The site on the twitching motility protein PilI poses a mixed chemical problem: greasy side chains from a helix and nearby strands lie among arginines, a glutamate and exposed backbone. A binder has to cover this surface while compensating any polar group it takes away from water. Ours is a three-helix minibinder of 64 residues.

Target: MTQSTSDLNSGLASKMADSGARRTRLREFQTQLVERMQAATSGATSQARQLGVMIGQSRWLLNLQEAGEIVSVGTIAKVPLTQDWFLGLTNIRGNLISVVDLAHFSGMPPTPIDKESRIVAFAPALGFNCGLLVSRVMGLRNVADMTSQSGGADIAWATQRYVDRDAHVWTELNLSFIVQDPRFLHVGL

Starting binder: MSQEAINAMVSLTESLMEFLKGYSDEEKEEGIDQFIELIIRNLPYPPGEIRELLEILIYIYMNN

Co-folded model of the target and the binder:
């Protein structure tokens, strides 16, 4: 009894000391974050990053100011008499949003819904309760590491193309422009 | 929100998630919550806009 209690107390004390050291390092790191934040907001030296997504067989870049929440595909309630690329409505944290299959909208085969599929909601600042079904999210990309390519698409919301180091073509998608596209807005049959 | 603030939040989130790799899941959640509140307190934007962007960035790092 006594030996077991002493052993437990010694183990707890050691674990608390390790936890204290980790919390001290986190606190010191947070102090450095405040300094970095103040320096970064006073100067414009950072490289822009964009959200990479796979839509159909194509790689696309979304501006982080325009992208909102990324969620797994839940239940989508079909709406009668709408275009095939308009998948319907889904509930994201109590809000109903429209779901669009952008690949299908663009004339490519419908996007399969599987474990990698995601809905990328539009940012609230766009004032448009909509989300895009994408095949997968591919992380952040840095266009400074890519080469601009002339001869972009004839679509106003596909604003710029880039080629990365692996020779993959990425197309910049401007959500502010797509919400103004008459074809995108006309979901009824 | 300014592009400078967005770039800063991207860079700071990258640094935080790298720093937290040696921490337990419980300590990571606590560190992330503290980070979000730190950013909200120190930037002049609506807390909802800041939180939404940071949650996207954290999601990307945890799943890619």
């Amino acid at each position: 009894m006594t030996q077991s209690t002493s052993d437990l107390n010694s183990g707890l004390a050691s674990k608390m000391a390790d936890s204290g050291a980790r919390r001290t390092r986190l606190r010191e790191f947070q102090t450095q974050l405040v300094e970095r934040m103040q320096a970064a907001t006073s100067g414009a030296t950072s490289q822009a990053r964009q959200l990479g997504v796979m839509i159909g067989q194509s790689r696309w870049l979304l501006n982080l100011q325009e992208a909102g929440e990324i969620v797994s595909v839940g239940t989508i309630a079909k709406v009668p008499l709408t275009q095939d690329w308009f998948l319907g409505l889904t509930n994201i944290r109590g809000n109903l949003i429209s779901v669009v299959d952008l690949a299908h909208f663009s004339g490519m085969p419908p996007t399969p819904i599987d474990k990698e599929s995601r809905i990328v909601a539009f940012a609230p600042a766009l004032g448009f309760n909509c989300g895009l079904l994408v095949s997968r999210v591919m992380g952040l990309r840095n266009v400074a590491d890519m080469t601009s390519q002339s001869g972009g698409a004839d679509i106003a919301w596909a604003t710029q193309r880039y080629v990365d180091r692996d020779a993959h073509v990425w197309t910049e998608l401007n959500l502010s422009f797509i919400v103004q596209d008459p074809r995108f807005l006309h979901v009824g049959l | 929100m300014s592009q400078e603030a967005i770039n800063a939040m991207v860079s700071l989130t990258e640094s935080l998630m790298e720093f937290l790799k040696g921490y337990s899941d419980e300590e990571k959640e606590e560190g992330i919550d503290q980070f979000i509140e730190l950013i909200i307190r120190n930037l002049p934007y609506p807390p909802g806009e800041i939180r939404e962007l940071l949650e996207i960035l954290i999601y990307i790092y945890m799943n890619n």

Every structure and effect on binding here is a computed estimate, and none has been measured. Each design is compared with the baseline, the best binder up to that point.

## Design 1: S15E

S15E, placed in the starting binder, shifts predicted binding unfavorably. The swap puts a longer, charged side chain in place of a small hydroxyl on helix 1. Neither version docks convincingly, so no contact can be blamed. We keep the serine.

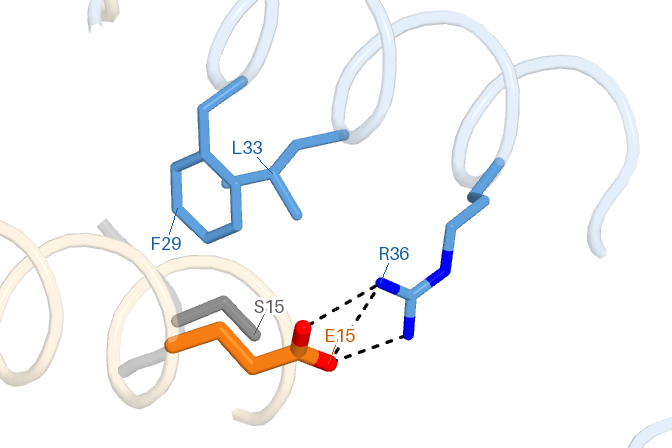
S15E beside target F29, L33 and R36, with the old side chain gray, the new one orange and target residues blue. In every panel, a dashed line is a polar contact in that particular model; only those that persist from model to model count as bonds in the text.

## Design 2: A8G/Y59N/I60Y

Following A8G/Y59N/I60Y, the binder is expected to hold the target less tightly. Glycine in helix 1 and asparagine in helix 3 may cost helical stability, but with three swaps and no reliable pose we cannot assign a cause. None is kept.

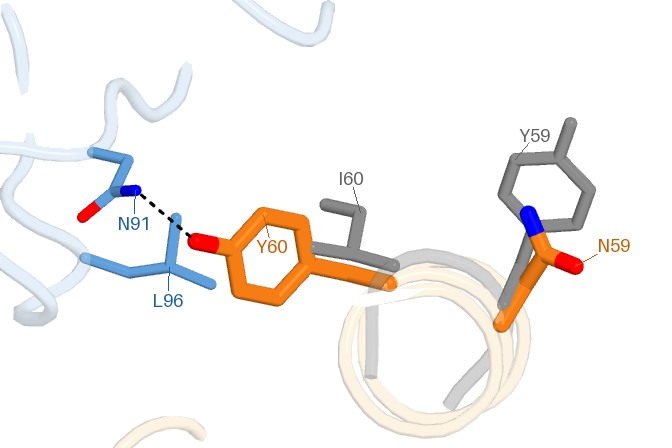
I60Y and Y59N near target N91 and L96, with the old binder laid onto the new pose.

## Design 3: E30Y

E30Y is likely a wash. Trading an acid for an aromatic ring on helix 2 leaves the binder's placement just as uncertain, and the start remains the baseline.

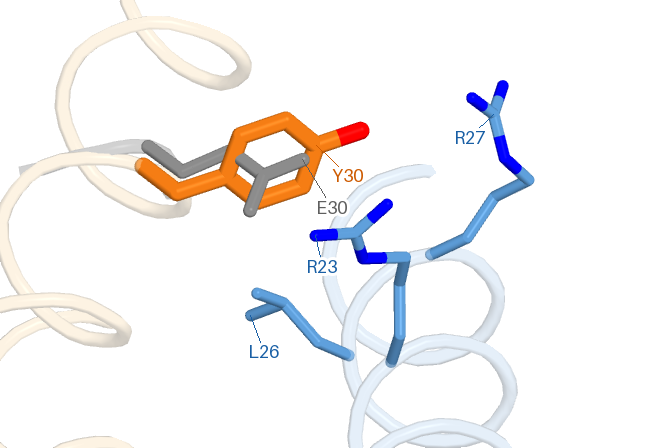
E30Y with target R23, L26 and R27.

## Design 4: E52H

Were the binder to take on E52H, we would expect no real change in binding. Histidine removes a negative charge from helix 3, but there is still no trustworthy interface to read. The glutamate stays.

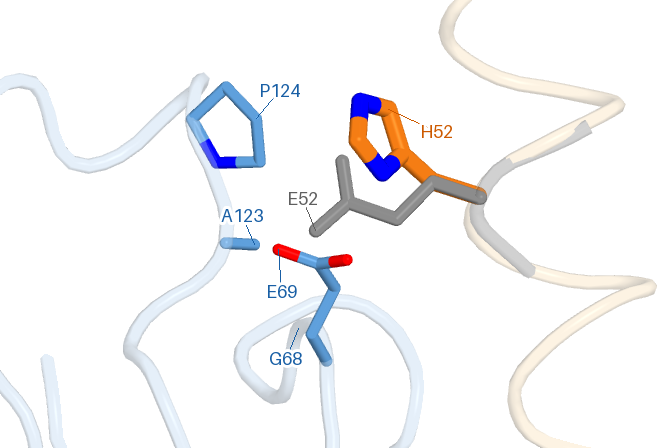
E52H with target G68, E69, A123 and P124.

## Design 5: I56M

What I56M does to predicted binding is strengthen it. The binder now takes a defined pose, with M56 on helix 3 lying against target L64, A67, G68 and I70. A flexible chain may fit this patch better than isoleucine, which branches right beside the backbone. This becomes the baseline.

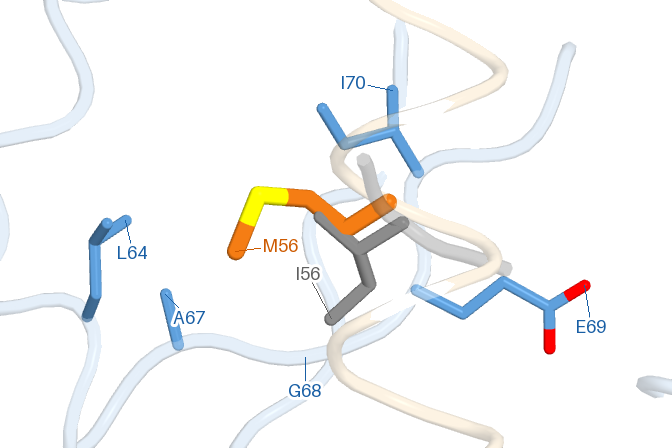
I56M with target L64, A67, G68, E69 and I70.

## Design 6: N42G

Once N42G is in the sequence, computed affinity is essentially unchanged. N42 on helix 2 rests against target M37, whereas glycine only grazes M37 and Q38. Elsewhere, binder I60 gains target G139 while binder Y59 loses target R118, so the changes may cancel. We keep N42.

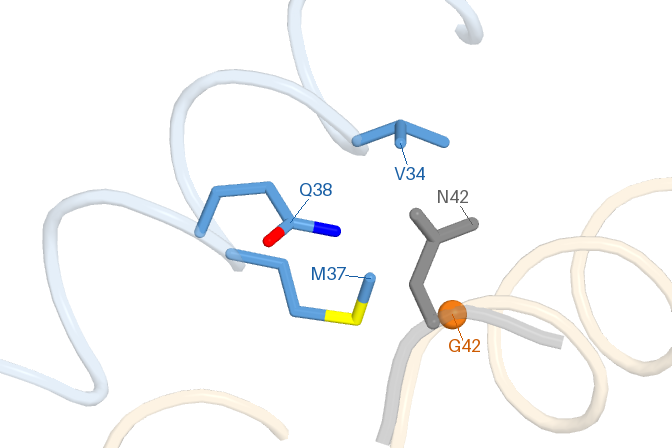
N42G with target V34, M37 and Q38.

## Design 7: E52R

Placed in the baseline, E52R shifts modelled binding favorably. The glutamate hydrogen bonds to the backbone of target E69, but sits close to that residue's negative charge. Arginine gives up the bond, keeps contact with target P124 and removes the repulsion, which probably explains the gain. Histidine also removed the acid, to no benefit, but in a binder without a settled pose. E52R carries forward.

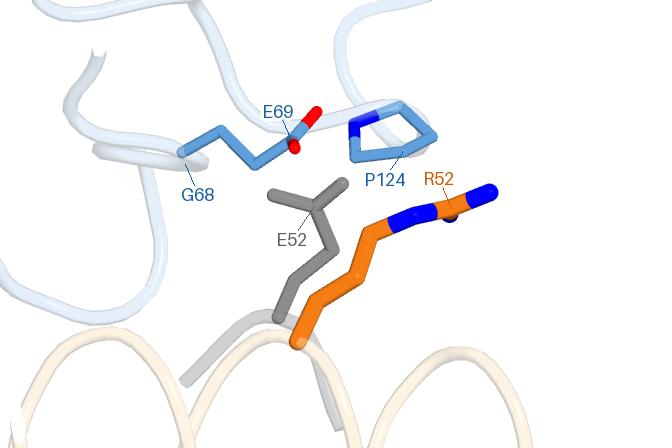
E52R with target G68, E69 and P124.

## Design 8: E14H

Following E14H, the binder is predicted to bind far less tightly. E14 on helix 1 forms a salt bridge with target R49, and histidine finds no lasting partner. The size of the drop suggests that this charge pair is an anchor, and E14 stays.

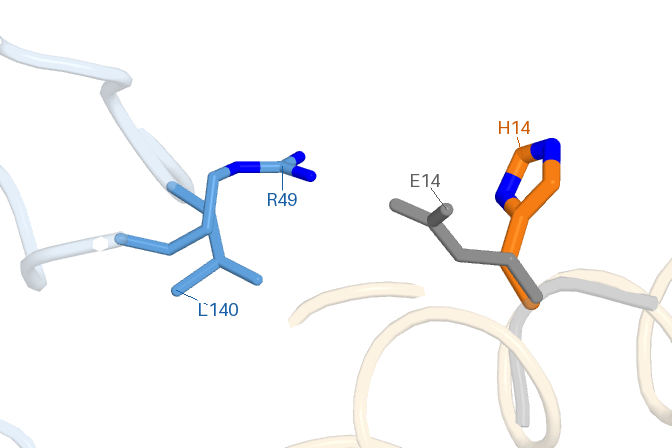
E14H with target R49 and L140.

## Design 9: E27Y

E27Y is likely a setback. On helix 2, a salt bridge to target R22 gives way to simple packing against it. Binder L20 also loses target L26, and binder Y23 loses its hydrogen bond to the R22 backbone. A ring seems a poor substitute for the charge, so we keep E27.

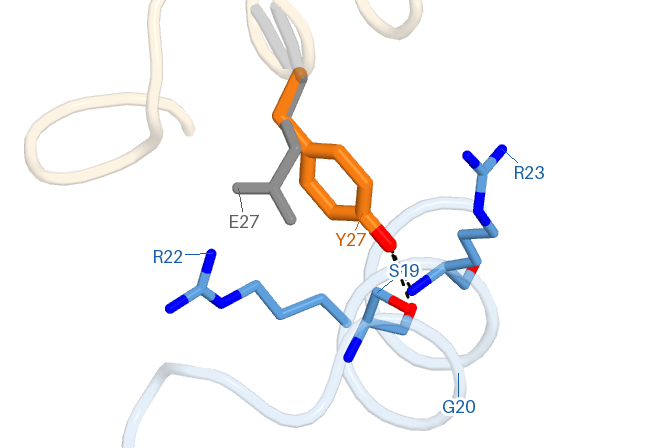
E27Y with target S19, G20, R22 and R23.

## Design 10: N7D

Were the binder to take on N7D, the predicted result would be a loss of binding. Aspartate on helix 1 keeps the hydrogen bond to target S46 and adds one to the backbone of target Q47, although binder L20 slips off target L26. The local contacts do not explain the decline; the cost of partly burying a charge is one possibility. N7 stays.

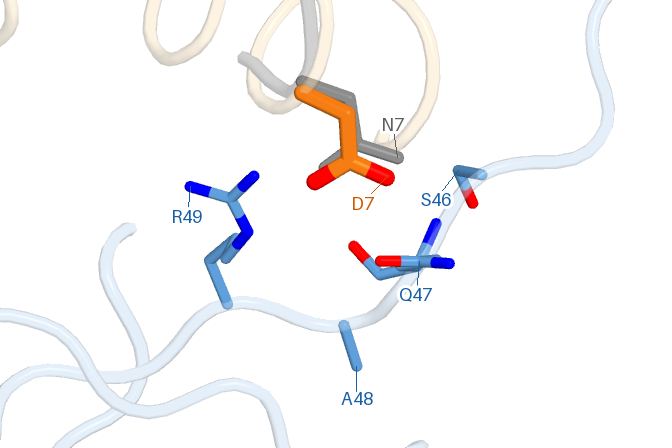
N7D with target S46, Q47, A48 and R49.

## Design 11: L57F

What L57F does to modelled binding is weaken it. L57 on helix 3 only brushes target L64 and L140. Phenylalanine leans properly on L64, and hydrogen bonds to target backbone appear elsewhere, but binder M56 loses target A67. Perhaps the larger ring disturbs its neighbor's fit. The baseline stands.

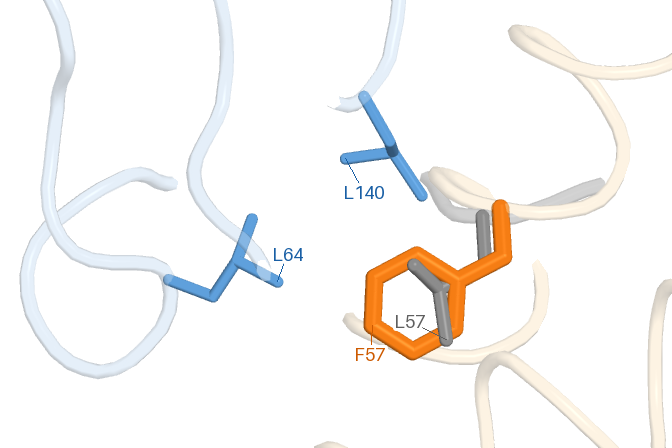
L57F with target L64 and L140.

## Design 12: S15D

With S15D in the sequence, expected affinity stays about the same. The serine's hydrogen bond to target R36 becomes a salt bridge, whose attraction may only repay the cost of stripping water from the acid. Glutamate did not help here either, albeit in the starting binder. We keep S15.

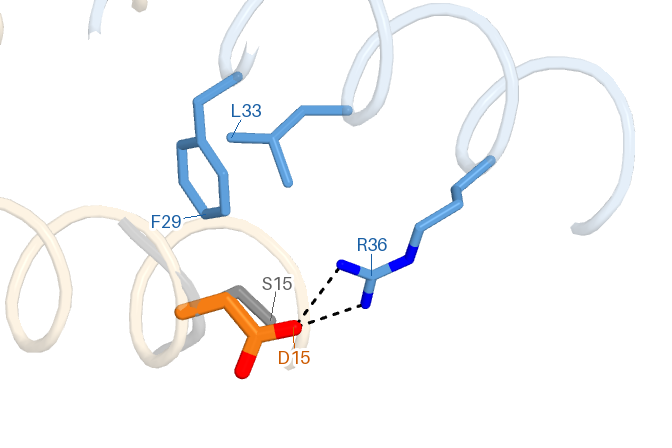
S15D with target F29, L33 and R36.

## Design 13: L53K

L53K, added to the baseline, gives a large favorable shift in predicted binding. The leucine on helix 3 has no consistent contact with the target, while lysine hydrogen bonds to the backbone of target L64 and A67. Its amine plausibly satisfies exposed carbonyls, which a hydrocarbon cannot do. Binder Q3 also settles against target A48 and Q65, and binder R52 moves from target P124 to R93. This is the new baseline.

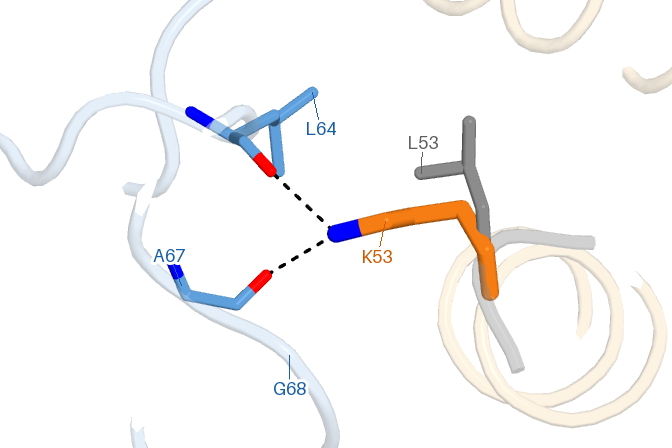
L53K with target L64, A67 and G68.

## Design 14: L16V

Following L16V, the binder is expected to hold about as tightly as the baseline. The smaller side chain on helix 1 still reaches target F29 and L33, and some polar contacts elsewhere disappear without evident cost. L16 is retained.

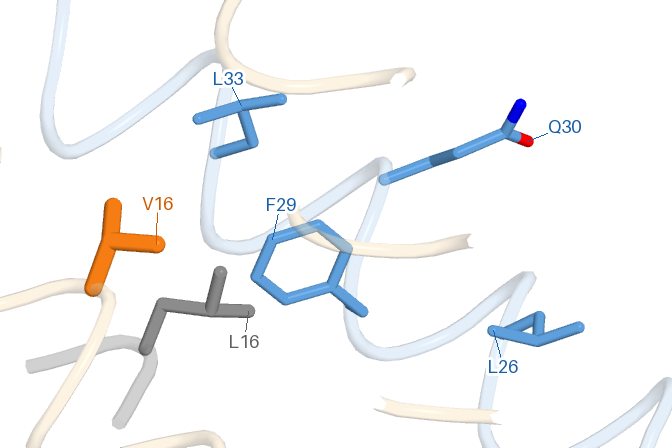
L16V with target L26, F29, Q30 and L33.

## Design 15: E4Q/G31I

E4Q/G31I is likely an improvement. On helix 1, E4 hardly reaches the target, whereas glutamine hydrogen bonds to the backbone of target A40 and G43 and lies against A40, T41 and T45. On helix 2, isoleucine trades the glycine's backbone bond to target Q30 for packing against target L26. Binder Q34 takes over Q30, and binder L38 gains target L33. Either swap could be responsible, and both carry forward.

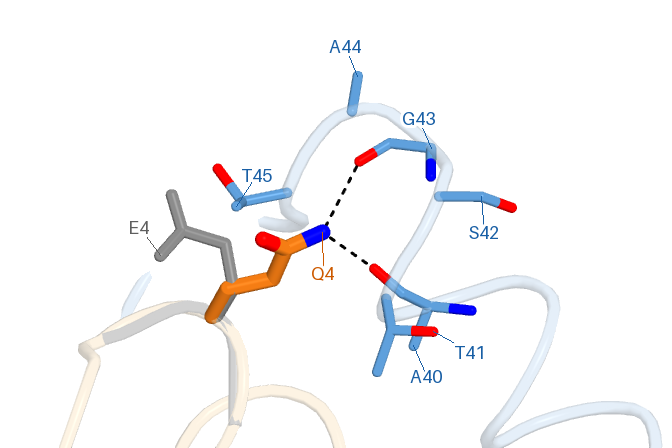
E4Q with target A40, T41, S42, G43, A44 and T45.

## Design 16: A8L/I39V/M56L

Were the binder to take on A8L/I39V/M56L, predicted binding would improve. A8 on helix 1 just skims target A40, while leucine covers both A40 and M37. V39 on helix 2 keeps the isoleucine's contact with target M37. L56 holds target A67 and I70 as methionine does, touching G68 instead of E69. Extra burial at position 8 is an appealing explanation, but no design isolates it. All three are kept.

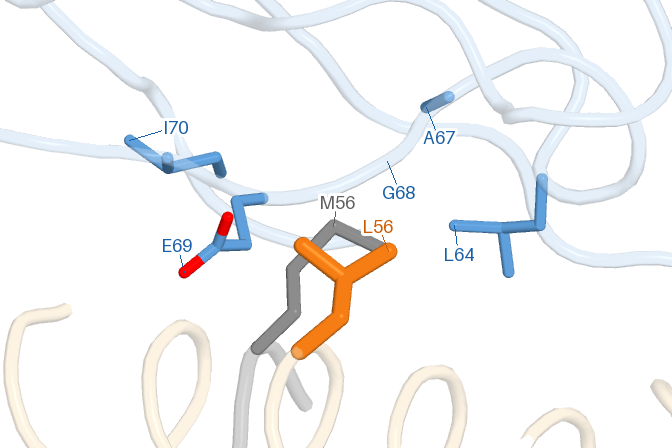
M56L with target L64, A67, G68, E69 and I70.

## What PilI wants from a binder

Design 16 is the best overall, with a confidently modelled interface and far better predicted binding than the start. It differs from the start by E4Q/A8L/G31I/I39V/E52R/L53K/I56L.

Final binder: MSQQAINLMVSLTESLMEFLKGYSDEEKEEIIDQFIELVIRNLPYPPGEIRRKLELLIYIYMNN

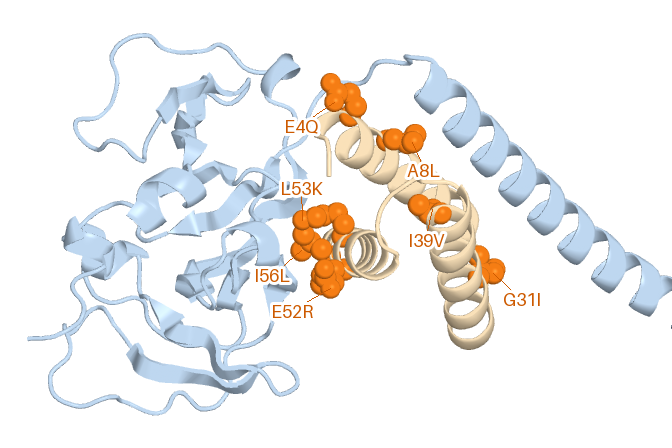
The whole final complex, with the target pale blue, the binder pale orange and side chains that differ from the start as orange spheres.

The predictions favor nonpolar cover over two patches. Binder L8, L12, L16, F19, I31, F35, L38 and V39 line the target helix along L26, F29, L33 and M37. Binder L56, L57, Y59, I60 and Y61 cover the region around target L64, I70 and L140. Methionine does better than isoleucine at binder position 56, and leucine also serves there in combination with other swaps.

Around these patches, the favored binder has acids at 14 and 27 for target R49 and R22, a lysine at 53 for the backbone of target L64 and A67, and an arginine at 52. Neutral polar side chains suffice at binder positions 7 and 15.

The predictions argue against breaking either salt bridge, leaving an acid at binder position 52 beside target E69, or placing aspartate at 7 or phenylalanine at 57. As those last two swaps show, an added contact does not by itself make a better design.